# Changing a minibinder against bacterial ribosomal protein uS8

The target was the bacterial small ribosomal subunit protein uS8.

Target sequence: MMVKDPISNFIVKLLNAGKAGKPTVLMSYSKHVAAIAEVLQKEGFLASVERKGKKPAKHLEVVIAFNEQKQSKINGVDRISKPSRRVYEQSKHLHPVMNGLGRLILSTPRGIMTDRTARKERVGGELLFKIW

Starting binder: SEAERRRRDAEEAARVRERLVELLEKGYDGLSPEERAEMERLQQDPALLANMRYNAEENRDRPPEERPEAREEEEERARQ

Co-folded model of the target and the binder:
Amino acid sequence: MMVKDPISNFIVKLLNAGKAGKPTVLMSYSKHVAAIAEVLQKEGFLASVERKGKKPAKHLEVVIAFNEQKQSKINGVDRISKPSRRVYEQSKHLHPVMNGLGRLILSTPRGIMTDRTARKERVGGELLFKIW
Amino acid sequence: SEAERRRRDAEEAARVRERLVELLEKGYDGLSPEERAEMERLQQDPALLANMRYNAEENRDRPPEERPEAREEEEERARQ
Repeated sequence: MMVKDPISNFIVKLLNAGKAGKPTVLMSYSKHVAAIAEVLQKEGFLASVERKGKKPAKHLEVVIAFNEQKQSKINGVDRISKPSRRVYEQSKHLHPVMNGLGRLILSTPRGIMTDRTARKERVGGELLFKIW
Repeated sequence: SEAERRRRDAEEAARVRERLVELLEKGYDGLSPEERAEMERLQQDPALLANMRYNAEENRDRPPEERPEAREEEEERARQ
């Protein structure tokens, strides 16, 4: 069965795995999802991101970041731009998520980045999802 | 004590997070007005926000060399 929205599947898997206390999530490899995962790791939501396996069965292995209290650092996700309706915005119209405690993840001509990076580089793009 | 307060905040934040996950699994389009208002209220919960601040401080205080990714690479190399 083809996945209609790989980004939604990815972020829901992360949320559910964190709820279940299971730090490791395996996904089919996708260059786009891998780029998203790398940004989430840099922002502290994921502890690690690794590509594993060989063609044709390449996988992406991500490990969710947990705090000292053994809780997932991912509290919630909100899918914004969907295949049925894309949402775009200019950098000057981006605002902090939860006063900077969360992040908005964008797809831009310069790659996948956060709202903070997009404002600094003055580039707009597609609003993929919020995460906190 | 400060450590005990952090643990209490983390425990309450966990309950808030469980409810948030239930609501988010329905998606915003599937929520009643009451459920949408609840989601907005939970996102402002003081314990949730305090726990998120603790996590942010933890990330900033962690040296780059101690990040799990860097440590795994160093350990893997040493095993070879």

All structures and binding effects described here came from prediction, and none was measured.

## 1. Positions 24, 43 and 48

The first design changed L to A at position 24, Q to T at 43 and L to Y at 48. Binder L24 had rested against target L15 and G76, Q43 against W132, and L48 against N75. Recognition of the target was predicted to deteriorate. No reliable pose emerged, and no single change could be blamed.

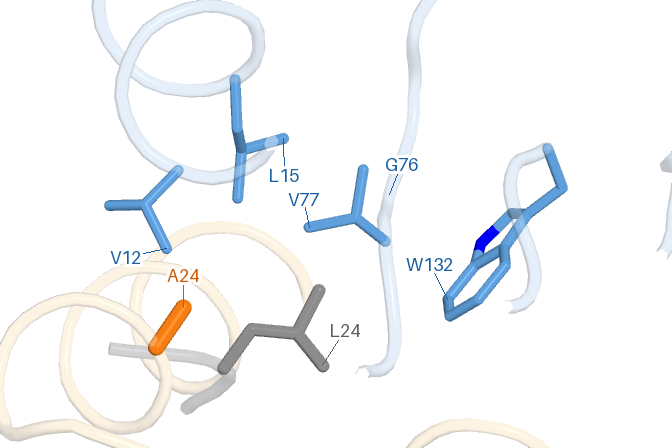
L to A at position 24 near target L15 and G76, with the old side chain gray, the new one orange and target residues blue. Here and below, any dashes link polar atoms that lie close in one sampled model; the text goes by what most predictions agree on, which may be fewer bonds.

## 2. Position 55

N to Y at position 55 replaced a residue that hydrogen-bonded to target N67 and lay against N67 and K73. Predicted binding was far looser than for the running best, still the starting binder. Placement became uncertain, perhaps because the ring could not reproduce asparagine's compact polar fit.

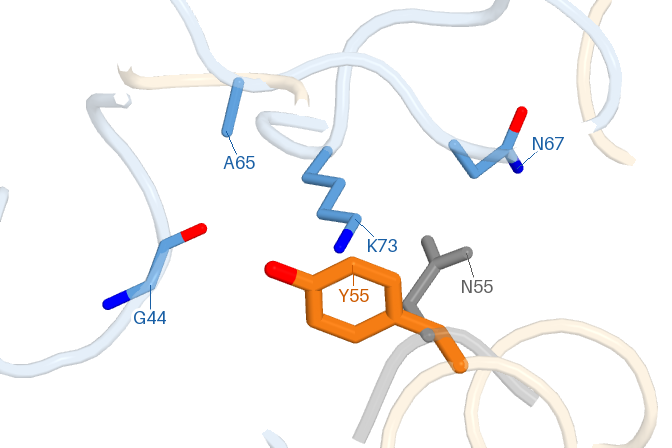
N to Y at position 55, overlaid on the earlier pose, near target N67 and K73.

## 3. Position 24

L to T at position 24 shortened the side chain touching target L15 and G76. The variant looked like a worse binder in the predictions. It had no dependable pose; small, polar threonine probably covered this hydrophobic patch poorly.

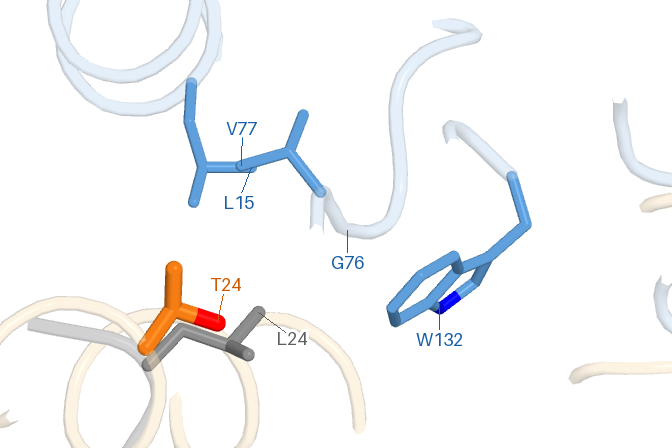
L to T at position 24 near target L15, G76 and V77.

## 4. Position 58

E to K at position 58 reversed a charge. The glutamate had formed a salt bridge with target K73, leaned on N67 and E68, and hydrogen-bonded to the E68 backbone despite their like charges. The modelled interface weakened greatly, with no trustworthy pose. Pairing with K73 probably mattered more than repulsion from E68.

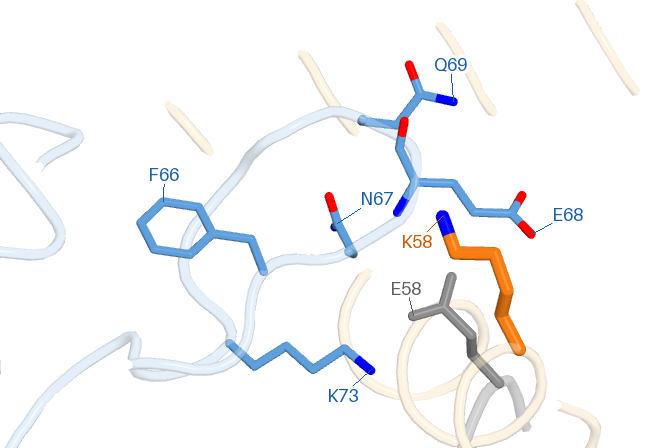
E to K at position 58, overlaid on the earlier pose, near target N67, E68 and K73.

## 5. Position 25

E to T at position 25 altered a residue that only grazed target N16. Against the running best, it lost on predicted affinity and had no clear placement. So faint a contact hardly explained this, though threonine is generally less comfortable in helices.

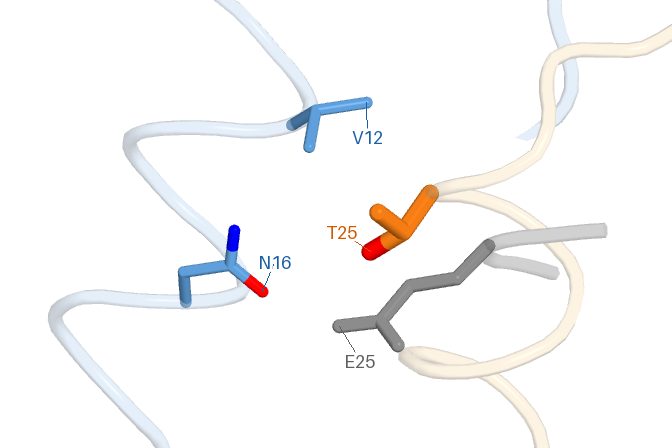
E to T at position 25 near target V12 and N16.

## 6. Positions 6, 11 and 17

This design combined R to Q at position 6, E to G at 11 and R to Y at 17. Binder R6 had paired with target E68, and E11 brushed Q71. R17 lay against N75 and hydrogen-bonded to the G18 and I74 backbones. Recognition was expected to deteriorate sharply, and the pose was unresolved. Losing either arginine, or loosening the first helix with glycine, could have contributed.

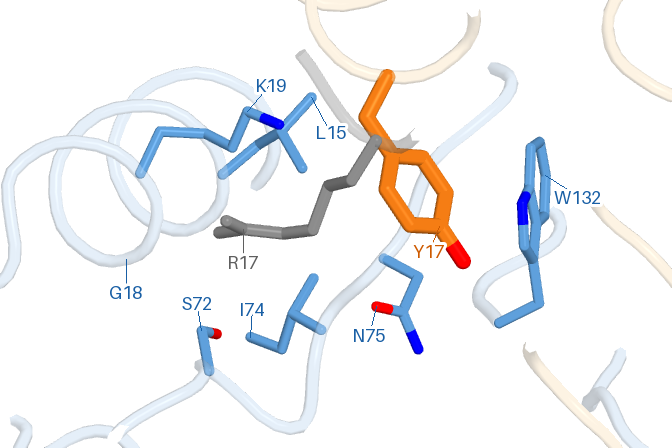
R to Y at position 17 near target G18, I74 and N75.

## 7. Position 43

Q to K at position 43 changed a side chain resting on target W132. It came out as probably tighter and became the running best. Lysine kept W132 and also reached M98, presumably because its long aliphatic stem suited both hydrophobic surfaces.

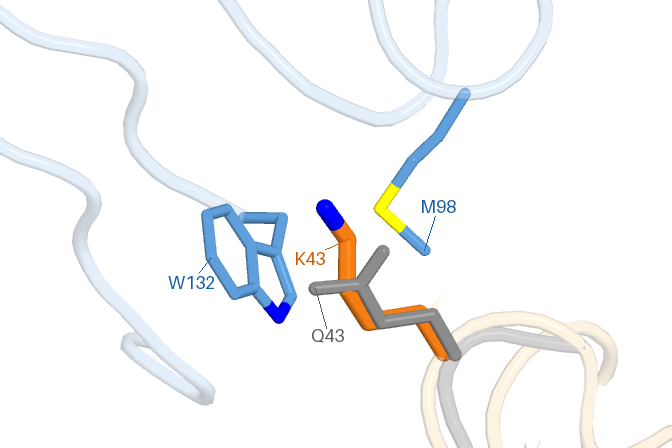
Q to K at position 43 near target M98 and W132.

## 8. Positions 21, 43 and 51

Next came V to Q at position 21, K to M at 43 and N to H at 51. Binder V21 had touched target L15 and K19, K43 lay on M98 and W132, and N51 hydrogen-bonded to Q71. The variant looked far worse in the predictions and was dropped. With no credible pose, the effects could not be separated.

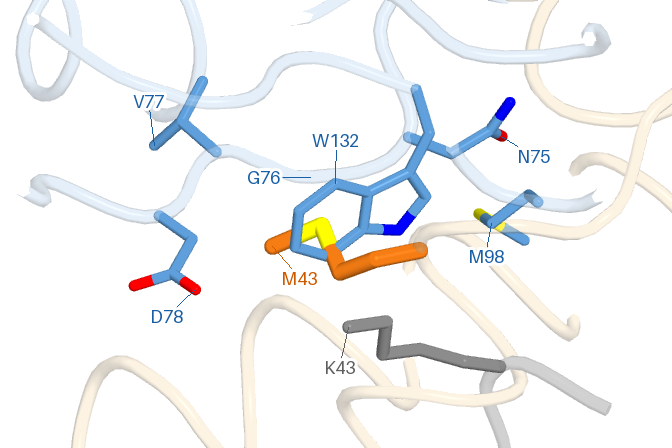
K to M at position 43, overlaid on the earlier pose, near target D78, M98 and W132.

## 9. Position 39

M to Y at position 39 replaced a residue with no consistent target contact. The modelled interface weakened, and the change was set aside. Tyrosine hydrogen-bonded to target D78, and binder R6 reached Q69, but the pose shifted: binder L24 left L15 and G76, and Y28 left D78. That lost packing probably outweighed the gains.

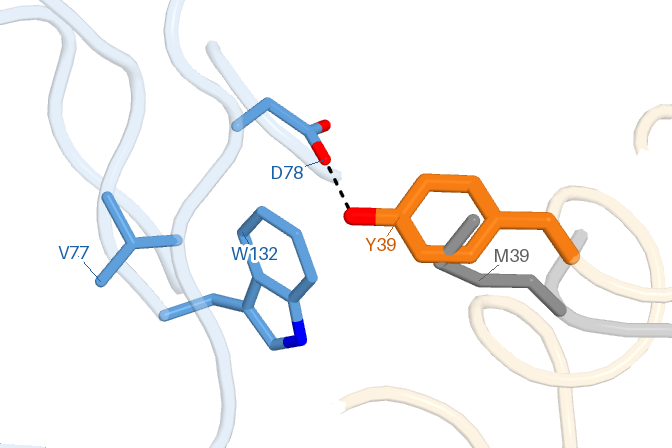
M to Y at position 39 near target V77, D78 and W132.

## 10. Position 49

L to F at position 49 enlarged a residue resting on target L101. Against the running best, it lost heavily on predicted affinity. No convincing pose remained, perhaps because the rigid ring was hard to accommodate in this version of the binder.

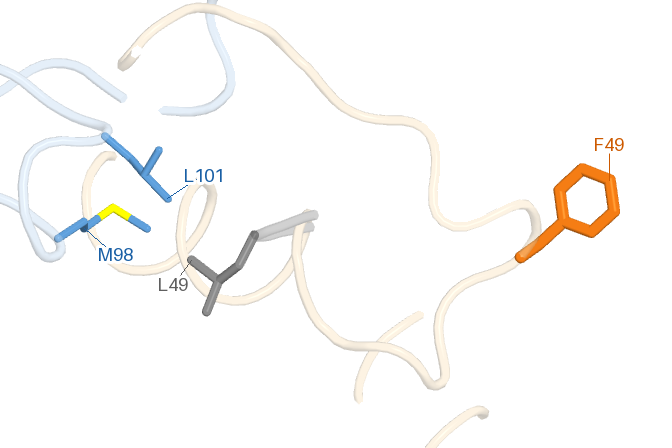
L to F at position 49, overlaid on the earlier pose, near target M98 and L101.

## 11. Position 61

D to A at position 61 removed a charge that made no lasting target contact. Recognition was predicted to improve, making this the running best. Alanine made no stable contact either; the pose shifted, and binder N55 stopped packing against target N67. The contacts did not explain the gain, though alanine may have steadied the third helix.

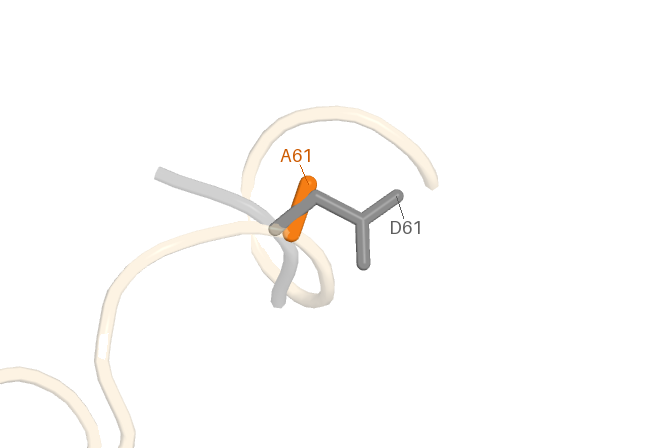
D to A at position 61, with no target residue near enough to draw.

## 12. Position 24

L to F at position 24 put a ring where leucine had met target L15 and G76. Predicted binding was far looser than for the running best. The binder adopted a different pose, with F24 against target Y88, P109, G124 and G125, suggesting that the ring alone could not settle at the original site.

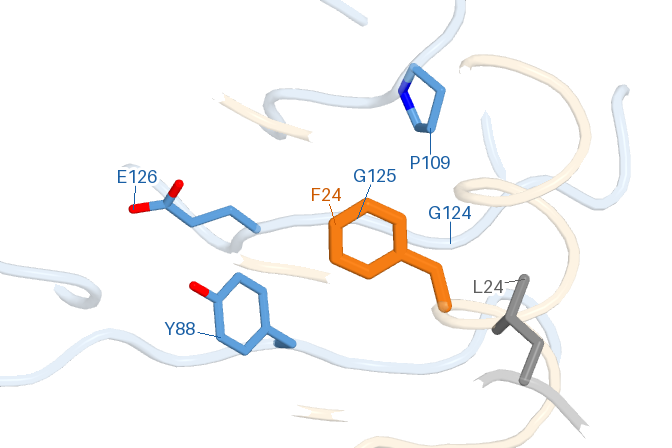
L to F at position 24, with the old binder overlaid on the new pose, near target Y88, P109, G124 and G125.

## 13. Positions 24, 25 and 39

This design joined L to F at position 24, E to M at 25 and M to Y at 39. In the running best, L24 touched target L15 and G76, E25 formed a salt bridge with K19, and M39 had no regular partner. The variant looked like a better binder in the predictions, and all three changes were kept.

In a shifted pose, F24 nestled against target I11, L15 and V77, while M25 covered V12. Y39 lay against D78 and W132, hydrogen-bonding to D78 and the V77 backbone. Binder K43 gained a salt bridge with D78 but left M98, V21 left K19, and R17 lost a hydrogen bond to N75. Each aromatic had lowered predicted binding alone, so the changes probably cooperated, although methionine's share was never isolated.

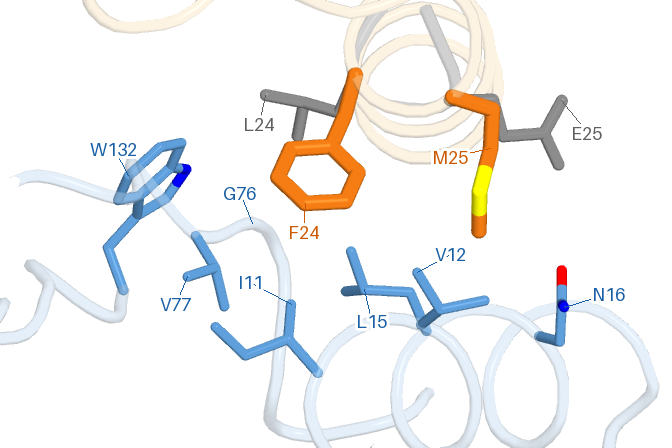
L to F at position 24 and E to M at 25 near target I11, V12, L15 and V77.

## 14. Positions 21, 49 and 69

Here the changes were V to A at position 21, L to F at 49 and E to G at 69. Binder V21 had touched target L15, L49 only skimmed M98 and L101, and E69 had no steady partner. Modelled binding stayed about level, and the running best stood.

F49 settled against target M98, N99 and L101, while A21 and G69 made no persistent contact. Binder M25 reached L15, K43 regained M98 and R6 met Q69, but Y39 left W132. Gains and losses may have cancelled.

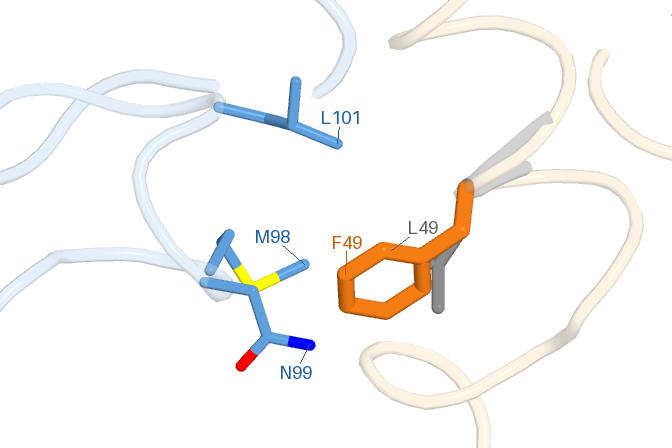
L to F at position 49 near target M98, N99 and L101.

## 15. Position 49

L to F at position 49 was then made alone, replacing the leucine that skimmed target M98 and L101. Against the running best, it lost badly on predicted affinity and had no reliable pose. The ring's tolerance in design 14 apparently depended on one or both accompanying changes.

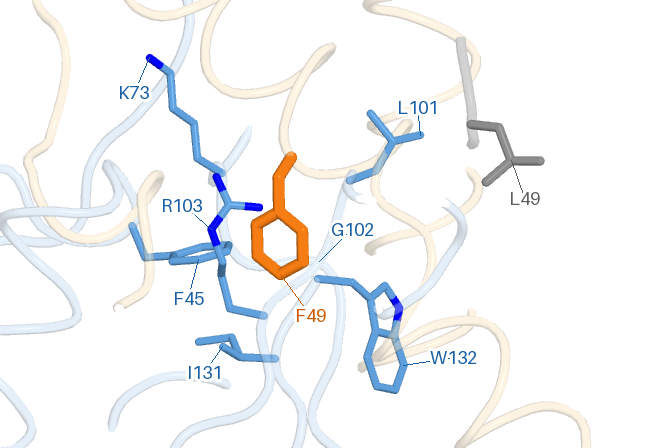
L to F at position 49, overlaid on the earlier pose, near target L101, G102 and W132.

## 16. Position 68

P to A at position 68 altered a fourth-helix residue with no sustained target contact. Recognition was predicted to continue essentially unaltered, and the change was not kept. Alanine just brushed target Q41, probably too lightly to matter.

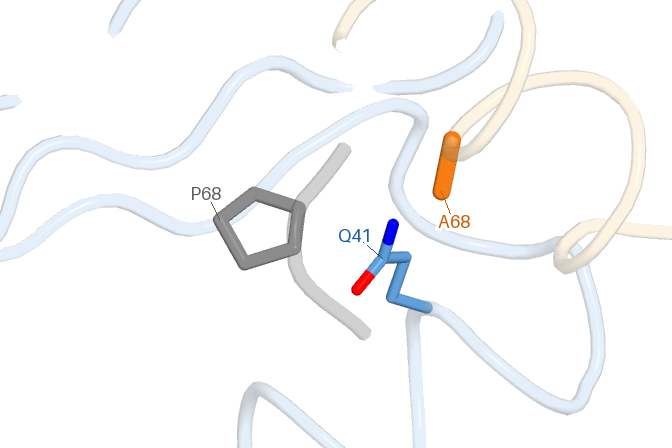
P to A at position 68, with the old binder overlaid on the new pose, near target Q41.

## What the predictions favored

Design 13 was the best overall, carrying F24, M25, Y39, K43 and A61. It had a confidently modelled interface and was predicted to bind far better than the starting binder.

Final binder: SEAERRRRDAEEAARVRERLVELFMKGYDGLSPEERAEYERLKQDPALLANMRYNAEENRARPPEERPEAREEEEERARQ

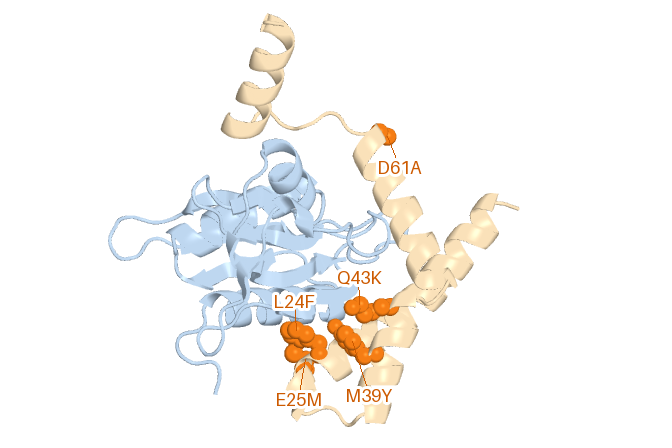
The final complex, with the target pale blue, the binder pale orange and side chains differing from the start as orange spheres.

The predictions favored hydrophobic cover for target I11, V12, L15 and V77, supplied by binder V21, F24 and M25. Around target D78 and W132, they favored tyrosine at binder position 39 and lysine at 43, which offered nonpolar surface along with a hydrogen bond or positive charge. F24 and Y39 helped only in combination, with M25 alongside.

The third helix carried the other main patch, with binder M52 against target M98, L101 and W132. Target N67 and K73 were matched by compact polar N55 and N59 and acidic E58. In the final model, binder R17 and L48 also touched target N75, and D29 paired with K82. Away from the contacts, alanine was preferred to aspartate at 61.

The predictions argued against threonine at binder position 24 or 25, tyrosine at 55, lysine at 58, and an aromatic introduced alone at 24, 39 or 49.